# Supplementary Note: Sequential Changes to a Minibinder Against a Response Regulator

The target is a response regulator from an unclassified Desulfobacteraceae bacterium.

Target sequence: MKKIKVMLVDDEEEFVTTLSERIKMRNFSSSVAFNGEQALQIVNDQVPDIMILDLKMPGIDGMEVLRRVKKAYPKVQVIILTGHGSEKDKKEALSLGAFGYLQKPVQIDELIRHIVKAHGAVADDT

Starting binder sequence: DKKKLLKYQEVFKEVAKKNPKLQNIAYLYSPNDDPKILRKILKKVYDGMSEKEKKELKKLIKKQ

Predicted complex (target, then binder):
Amino acid sequence: MKKIKVMLVDDEEEFVTTLSERIKMRNFSSSVAFNGEQALQIVNDQVPDIMILDLKMPGIDGMEVLRRVKKAYPKVQVIILTGHGSEKDKKEALSLGAFGYLQKPVQIDELIRHIVKAHGAVADDT
Amino acid sequence: DKKKLLKYQEVFKEVAKKNPKLQNIAYLYSPNDDPKILRKILKKVYDGMSEKEKKELKKLIKKQ
């Protein structure tokens, strides 16, 4: 059975590597990027099904990553997961096509539910 | 001892509430997970704590 491909983009290395381990334990495939430039490069090489994306990162911020990914790969479902978001940031992310917007901290089961929902929306299109 | 470990997790969350980096990691569990996983998560949180945070943690665990 083909695993759902989840890409995690976050500059907090301990958090994102721990989250990747938890995601893999739930029978997903997981790749990790620690900044926006790395994320965009990895996406071009191996297109994920789901992207979990932090907004505030050094260099290219998460809003710009979202914009570029949705333009180039509109079927990639992006879920924002951030500790620094405002209501304006949430509105902007959703208007750019983010599937969901979550505030840190998040329980692992809640995040998995959003991933499954986001993947189900893609499957309905095919 | 799963019940005791889950109580420790709540204390870890309380101590980490002022430190978002640690708090975010402390939430990456499920009550239905293998206790081995929860122990690994708590170790990561503990190892990232300052000495002040570790002292507070020990005080709160003693109260439990």

All structures and all effects on binding described here come from computational prediction; none has been measured in a laboratory.

## 1. K43M + D47N + G48L

With K43M + D47N + G48L scored against the starting design, the predicted verdict is beneficial. All three positions lie on the binder's helix 3, and none has a steady target contact beforehand. Afterwards M43 and N47 still have none, while L48 rests against target E14. Glycine has no side chain to offer, so leucine plausibly adds contact surface here, although the three changes are not separated. Elsewhere, binder Y27 loses its contact with target Q107. All three changes enter the reference.

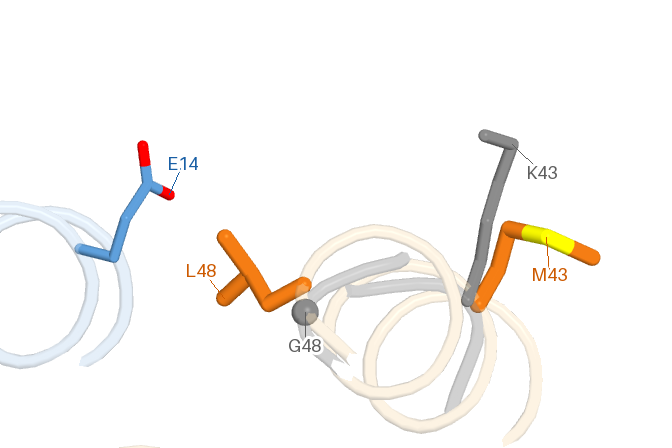
Close-up of G48L and K43M near target E14, with the old side chains in gray, the new ones in orange and the target in blue. The close-ups each come from a single predicted structure, whose polar contacts are dashed; only those that persist from model to model count as bonds in the text.

## 2. N24H + Y27M

Predicted binding outlook for N24H + Y27M: likely negative. Both residues sit on the binder's helix 2. N24 lies against target F15 and K104; H24 keeps both, reaches P105 and adds a hydrogen bond to E12. Y27 touches P105, and M27 touches P105 and Q107. Binder K21 loses its contact with E12. The listed contacts mostly grow, so they do not explain the result. The reference stays as it was.

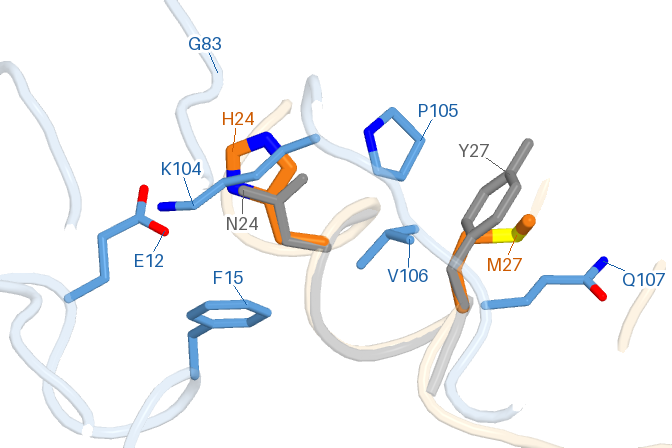
Close-up of N24H and Y27M, with target residues E12, F15, G83, K104, P105, V106 and Q107.

## 3. N24H + Y27M + I37T

In the candidate with N24H + Y27M + I37T, recognition of the target is predicted to be poorer than in the reference. The helix 2 changes give the same contacts as in candidate 2, including the loss at K21. On helix 3, I37 covers target R22 and M25, whereas T37 reaches only M25. Threonine is smaller and more polar than isoleucine, which may weaken this greasy contact, but the other two changes are already unfavorable as a pair. Nothing is carried forward.

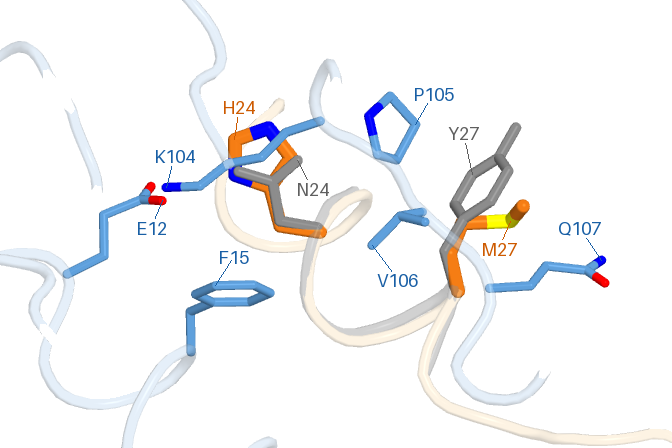
Close-up of N24H and Y27M, with target residues E12, F15, K104, P105, V106 and Q107.

## 4. Q23E + Y27M

The binder with Q23E + Y27M is predicted to match the reference. Both positions are on helix 2. Q23 and E23 alike lie against target P105, an uncharged residue that gives the new negative charge no obvious partner. M27 touches P105 and Q107, where Y27 touches P105 alone, and a backbone-to-backbone hydrogen bond with I108 appears. These gains bring no predicted advantage, and the reference is unchanged.

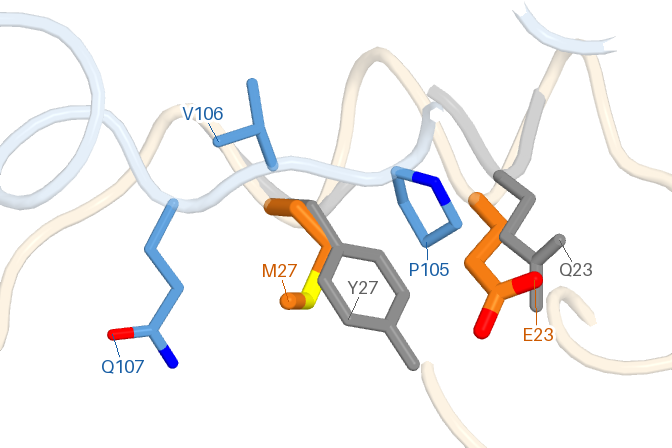
Close-up of Y27M and Q23E, with target residues P105, V106 and Q107.

## 5. K18P + N24H + D34E

K18P + N24H + D34E on the target: a probable improvement, as computed. K18 and D34 are loop residues without steady target contacts, and P18 and E34 have none either. On helix 2, N24 touches target F15 and K104; H24 keeps these, adds P105 and forms a hydrogen bond to E12. Histidine's ring can combine polar and flat contacts, which may suit this mixed patch. Against that, K21 loses E12, I37 loses R22, and K44 loses its hydrogen bond to T18. The effect belongs to the three changes together, and all three are carried forward.

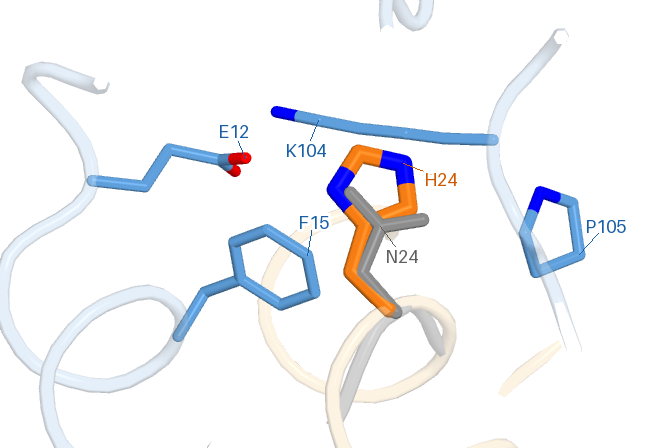
Close-up of N24H, with target residues E12, F15, K104 and P105.

## 6. K40Y + K58F

For the binder in complex with the target, K40Y + K58F is predicted to be an affinity-enhancing pair of changes. K40, on helix 3, forms a salt bridge with target E21; Y40 gives that up and only grazes T18 and E21. K58, on helix 4, has no steady target contact, and neither does F58. Nearby, I41 now rests on R22, and K44 trades a salt bridge with E21 for one with E14. The rearranged neighbors may compensate for the lost charge pairing, though the contacts do not settle it. Both changes join the reference.

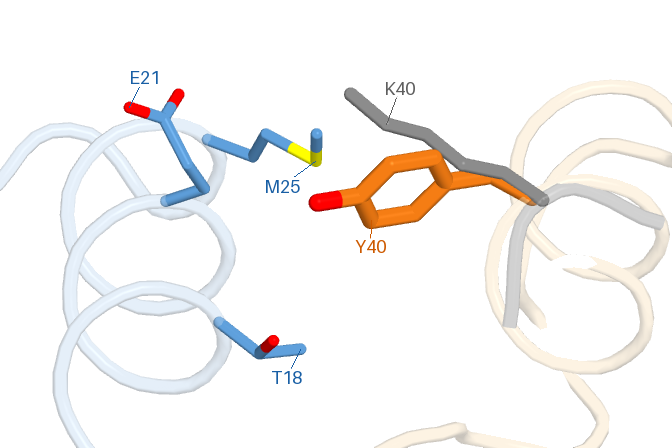
Close-up of K40Y, with target residues T18, E21 and M25.

## 7. K21R + P31A + D33E

With K21R + P31A + D33E scored, the predicted verdict is strongly detrimental. K21 on helix 2 has a marginal contact with target E12, and P31 in the loop has one with D109; R21 and A31 have none. D33, also in the loop, forms salt bridges with R22 and R26, and E33 forms neither. The whole binder settles differently on the target, and K44 loses its salt bridge with E14. Glutamate keeps the charge of aspartate but is longer, so the site may be sensitive to length; the three changes remain unseparated. The reference stands.

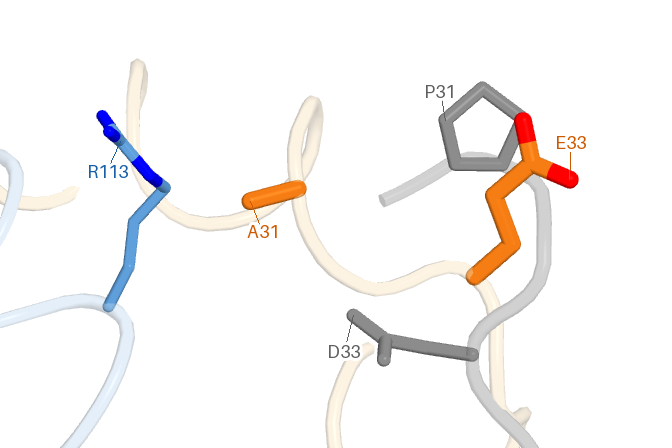
Close-up of D33E and P31A, with the old binder laid onto the new pose and target residue R113 drawn.

## 8. Y27K + I37T

Predicted binding outlook for Y27K + I37T: strongly negative. On helix 2, Y27 touches target P105 and Q107; K27 keeps P105 and the backbone hydrogen bond with I108 but loses Q107. On helix 3, I37 covers R22 and M25, while T37 keeps only R22. Y40 gains M25, but Q23 loses P105 and K44 loses its salt bridge with E14. Trading an aromatic and a greasy side chain for a charged and a polar one probably costs nonpolar contact. Neither change is kept.

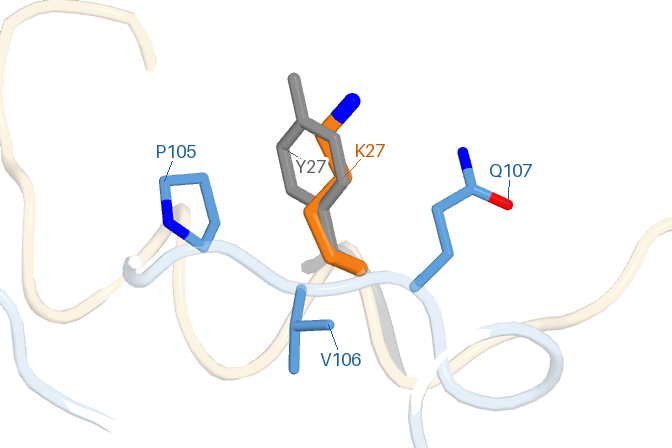
Close-up of Y27K, with target residues P105, V106 and Q107.

## 9. K13E + S30M + I41V

In the candidate with K13E + S30M + I41V, recognition of the target is predicted to be far poorer than in the reference. K13 on helix 1 is only marginally near target Q107, and E13 has no steady contact. S30 in the loop hydrogen-bonds to D109; M30 instead lies against I108 and D109. I41 on helix 3 rests on R22, and the smaller V41 only grazes it. Methionine cannot replace serine's side-chain hydrogen bond, a plausible part of the loss. The reference does not change.

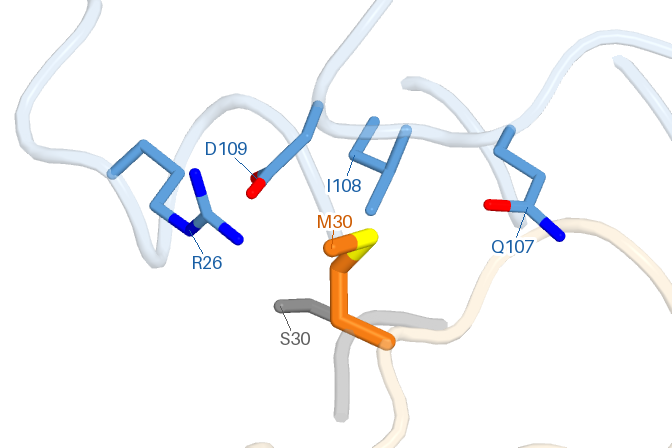
Close-up of S30M, with target residues R26, Q107, I108 and D109.

## 10. H24E + Y29I

The binder with H24E + Y29I is predicted to underperform the reference by a wide margin. On helix 2, H24 hydrogen-bonds to target E12 and touches F15, K104 and P105. E24 gains a salt bridge with K104 but loses P105 and sits near E12, which carries the same charge. Y29 in the loop grazes R22 and I108; I29 grazes only I108. Repulsion from E12 may outweigh the new salt bridge. K44 also gains a hydrogen bond to T18, yet the reference stays.

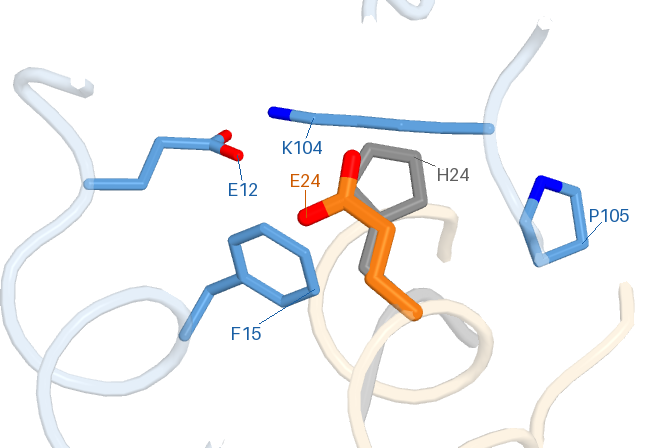
Close-up of H24E, with target residues E12, F15, K104 and P105.

## 11. H24Y + L28R

H24Y + L28R on the target: a probable large impairment, as computed. In the reference, H24 on helix 2 meets target E12, F15, K104 and P105. L28, in the following loop, covers F15, T18 and L19, and its backbone hydrogen-bonds to R22. The model cannot place this candidate reliably, so there are no new contacts to compare. A charged arginine is a poor substitute for leucine beside F15 and L19, which may contribute. Both changes are dropped.

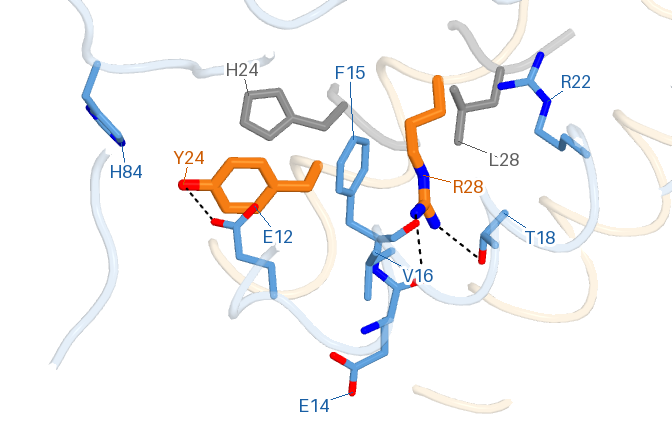
Close-up of L28R and H24Y, with target residues E12, E14, F15, V16, T18, R22 and H84.

## 12. Q23M + K44A

For the binder in complex with the target, Q23M + K44A is predicted to be strongly affinity-reducing. Q23 on helix 2 rests against target P105, and M23 only grazes it. K44 on helix 3 forms a salt bridge with E14 and touches T18; A44 merely grazes T18. Alanine has no charge with which to answer E14, a likely contributor to the loss. The reference keeps Q23 and K44.

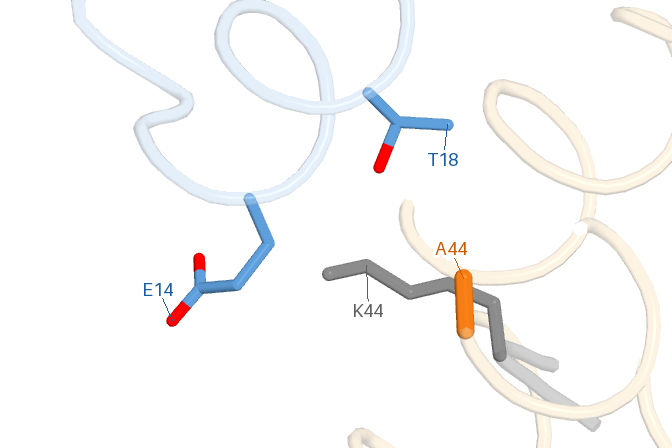
Close-up of K44A, with target residues E14 and T18.

## 13. K13R + Y29F

With K13R + Y29F scored, the predicted verdict is strongly detrimental. K13 on helix 1 grazes target Q107, and so does R13, with its charge retained. Y29 in the loop grazes R22 and I108; F29 grazes both and Q107 as well. Phenylalanine lacks tyrosine's hydroxyl, but no lost contact points to it, so the size of the drop is unexplained. The reference is retained.

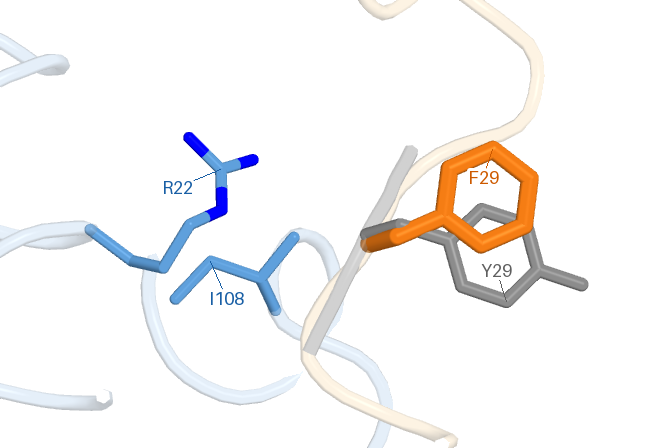
Close-up of Y29F, with target residues R22 and I108.

## 14. H24K + Y27Q + L28Y

Predicted binding outlook for H24K + Y27Q + L28Y: strongly negative. In the reference, H24 and Y27 on helix 2 share target P105; H24 also meets E12, F15 and K104, and Y27 meets Q107 and I108. L28 in the loop covers F15, T18 and L19. No reliable placement emerges for the candidate, so its contacts cannot be read. K24 would bring a positive charge toward K104, a possible source of repulsion. None of the three is adopted.

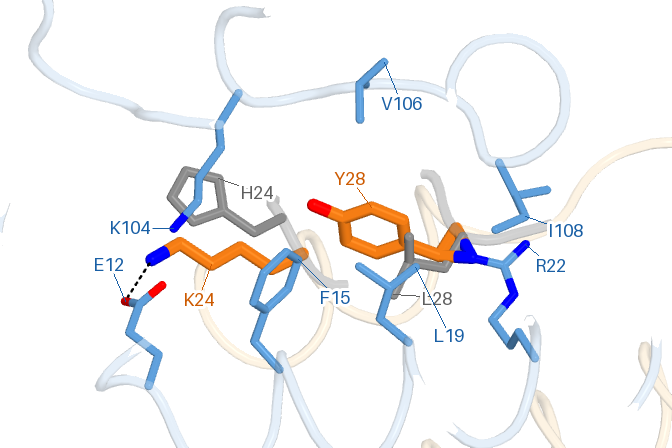
Close-up of L28Y and H24K, with target residues E12, F15, L19, R22, K104, V106 and I108.

## 15. L28V + D33M + Y40E

In the candidate with L28V + D33M + Y40E, recognition of the target is predicted to be far poorer than in the reference. In the reference, loop residue L28 covers target F15, T18 and L19, loop residue D33 forms salt bridges with R22 and R26, and Y40 on helix 3 grazes T18 and E21. The candidate's position on the target is too uncertain to assign contacts. Methionine cannot form D33's salt bridges, which may matter, but the changes are not isolated. The reference holds.

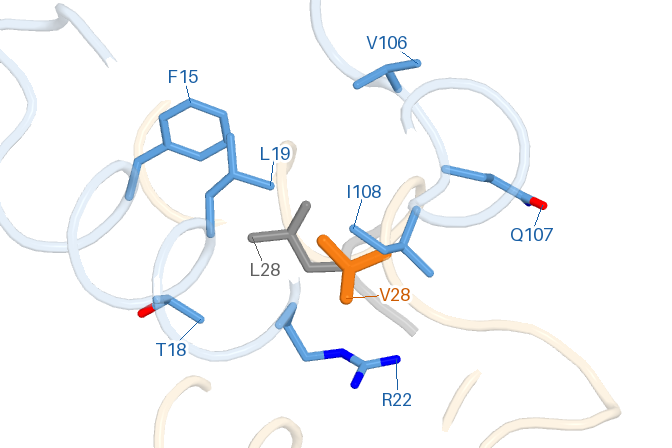
Close-up of L28V, with the variant laid onto the earlier design's pose and target residues F15, T18, L19, R22, V106, Q107 and I108.

## 16. Q23I + L28R + Y29K

The binder with Q23I + L28R + Y29K is predicted to underperform the reference by a wide margin. In the reference, Q23 on helix 2 rests on target P105, L28 in the loop covers F15, T18 and L19, and neighboring Y29 grazes R22 and I108. Again the model gives no dependable placement. R28 and K29 would both add positive charge near target R22, so repulsion is a reasonable suspicion. No change is carried forward.

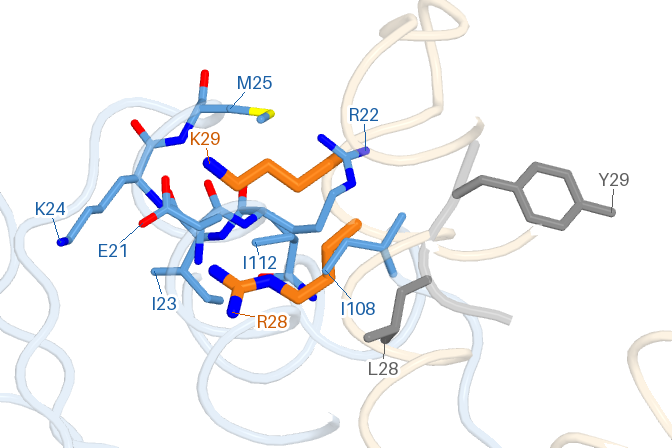
Close-up of L28R and Y29K, with the variant laid onto the earlier design's pose and target residues E21, R22, I23, K24, M25, I108 and I112.

## Final design

The best design overall is the reference set by candidate 6, predicted to bind far better than the starting design. It carries K18P, N24H, D34E, K40Y, K43M, D47N, G48L and K58F.

Final binder sequence: DKKKLLKYQEVFKEVAKPNPKLQHIAYLYSPNDEPKILRYILMKVYNLMSEKEKKELFKLIKKQ

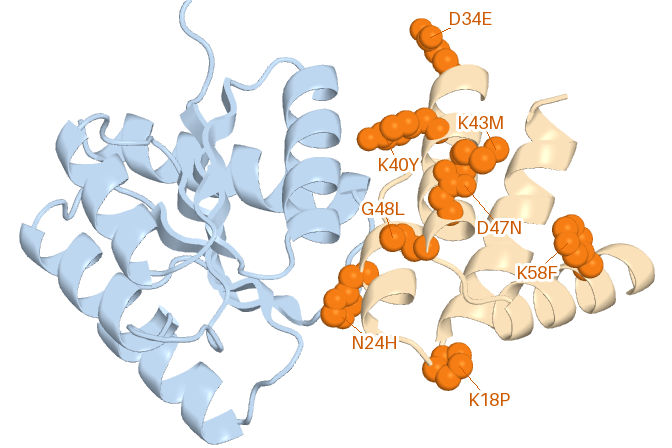
The whole final complex, with the target in pale blue, the binder in pale orange and the side chains that differ from the start as orange spheres.

## What this target wants from a binder

The predictions favor a nonpolar anchor at binder position 28, where leucine covers target F15, T18 and L19. Arginine, tyrosine and valine all accompany large predicted losses there, though always alongside other changes. At position 24, histidine suits the mixed patch of E12, F15, K104 and P105. It appears in both better and worse combinations, while glutamate, tyrosine and lysine appear only in much worse ones.

Charge placement matters too. Aspartate at 33 faces R22 and R26, and lysine at 44 faces E14; replacing either coincides with a large predicted loss. Serine at 30 offers a hydrogen bond to D109 that methionine does not.

Around these, isoleucine at 37 and 41 supplies nonpolar contact near R22, and leucine at 48 adds contact with E14. Tyrosine at 27 is the safer choice: methionine is neutral in one pairing and unfavorable in others, while lysine and glutamine accompany large losses. Glutamine at 23 tolerates glutamate in one neutral pairing, but methionine and isoleucine fare badly in company. Tyrosine at 29 is also best left alone, for reasons the contacts do not show.

The main things to avoid are negative charge at 24 near E12, positive charge at 28, and loss of the charged partners at 33 and 44. Because nearly every change was tested in combination, these are leanings of the predictions, not isolated effects.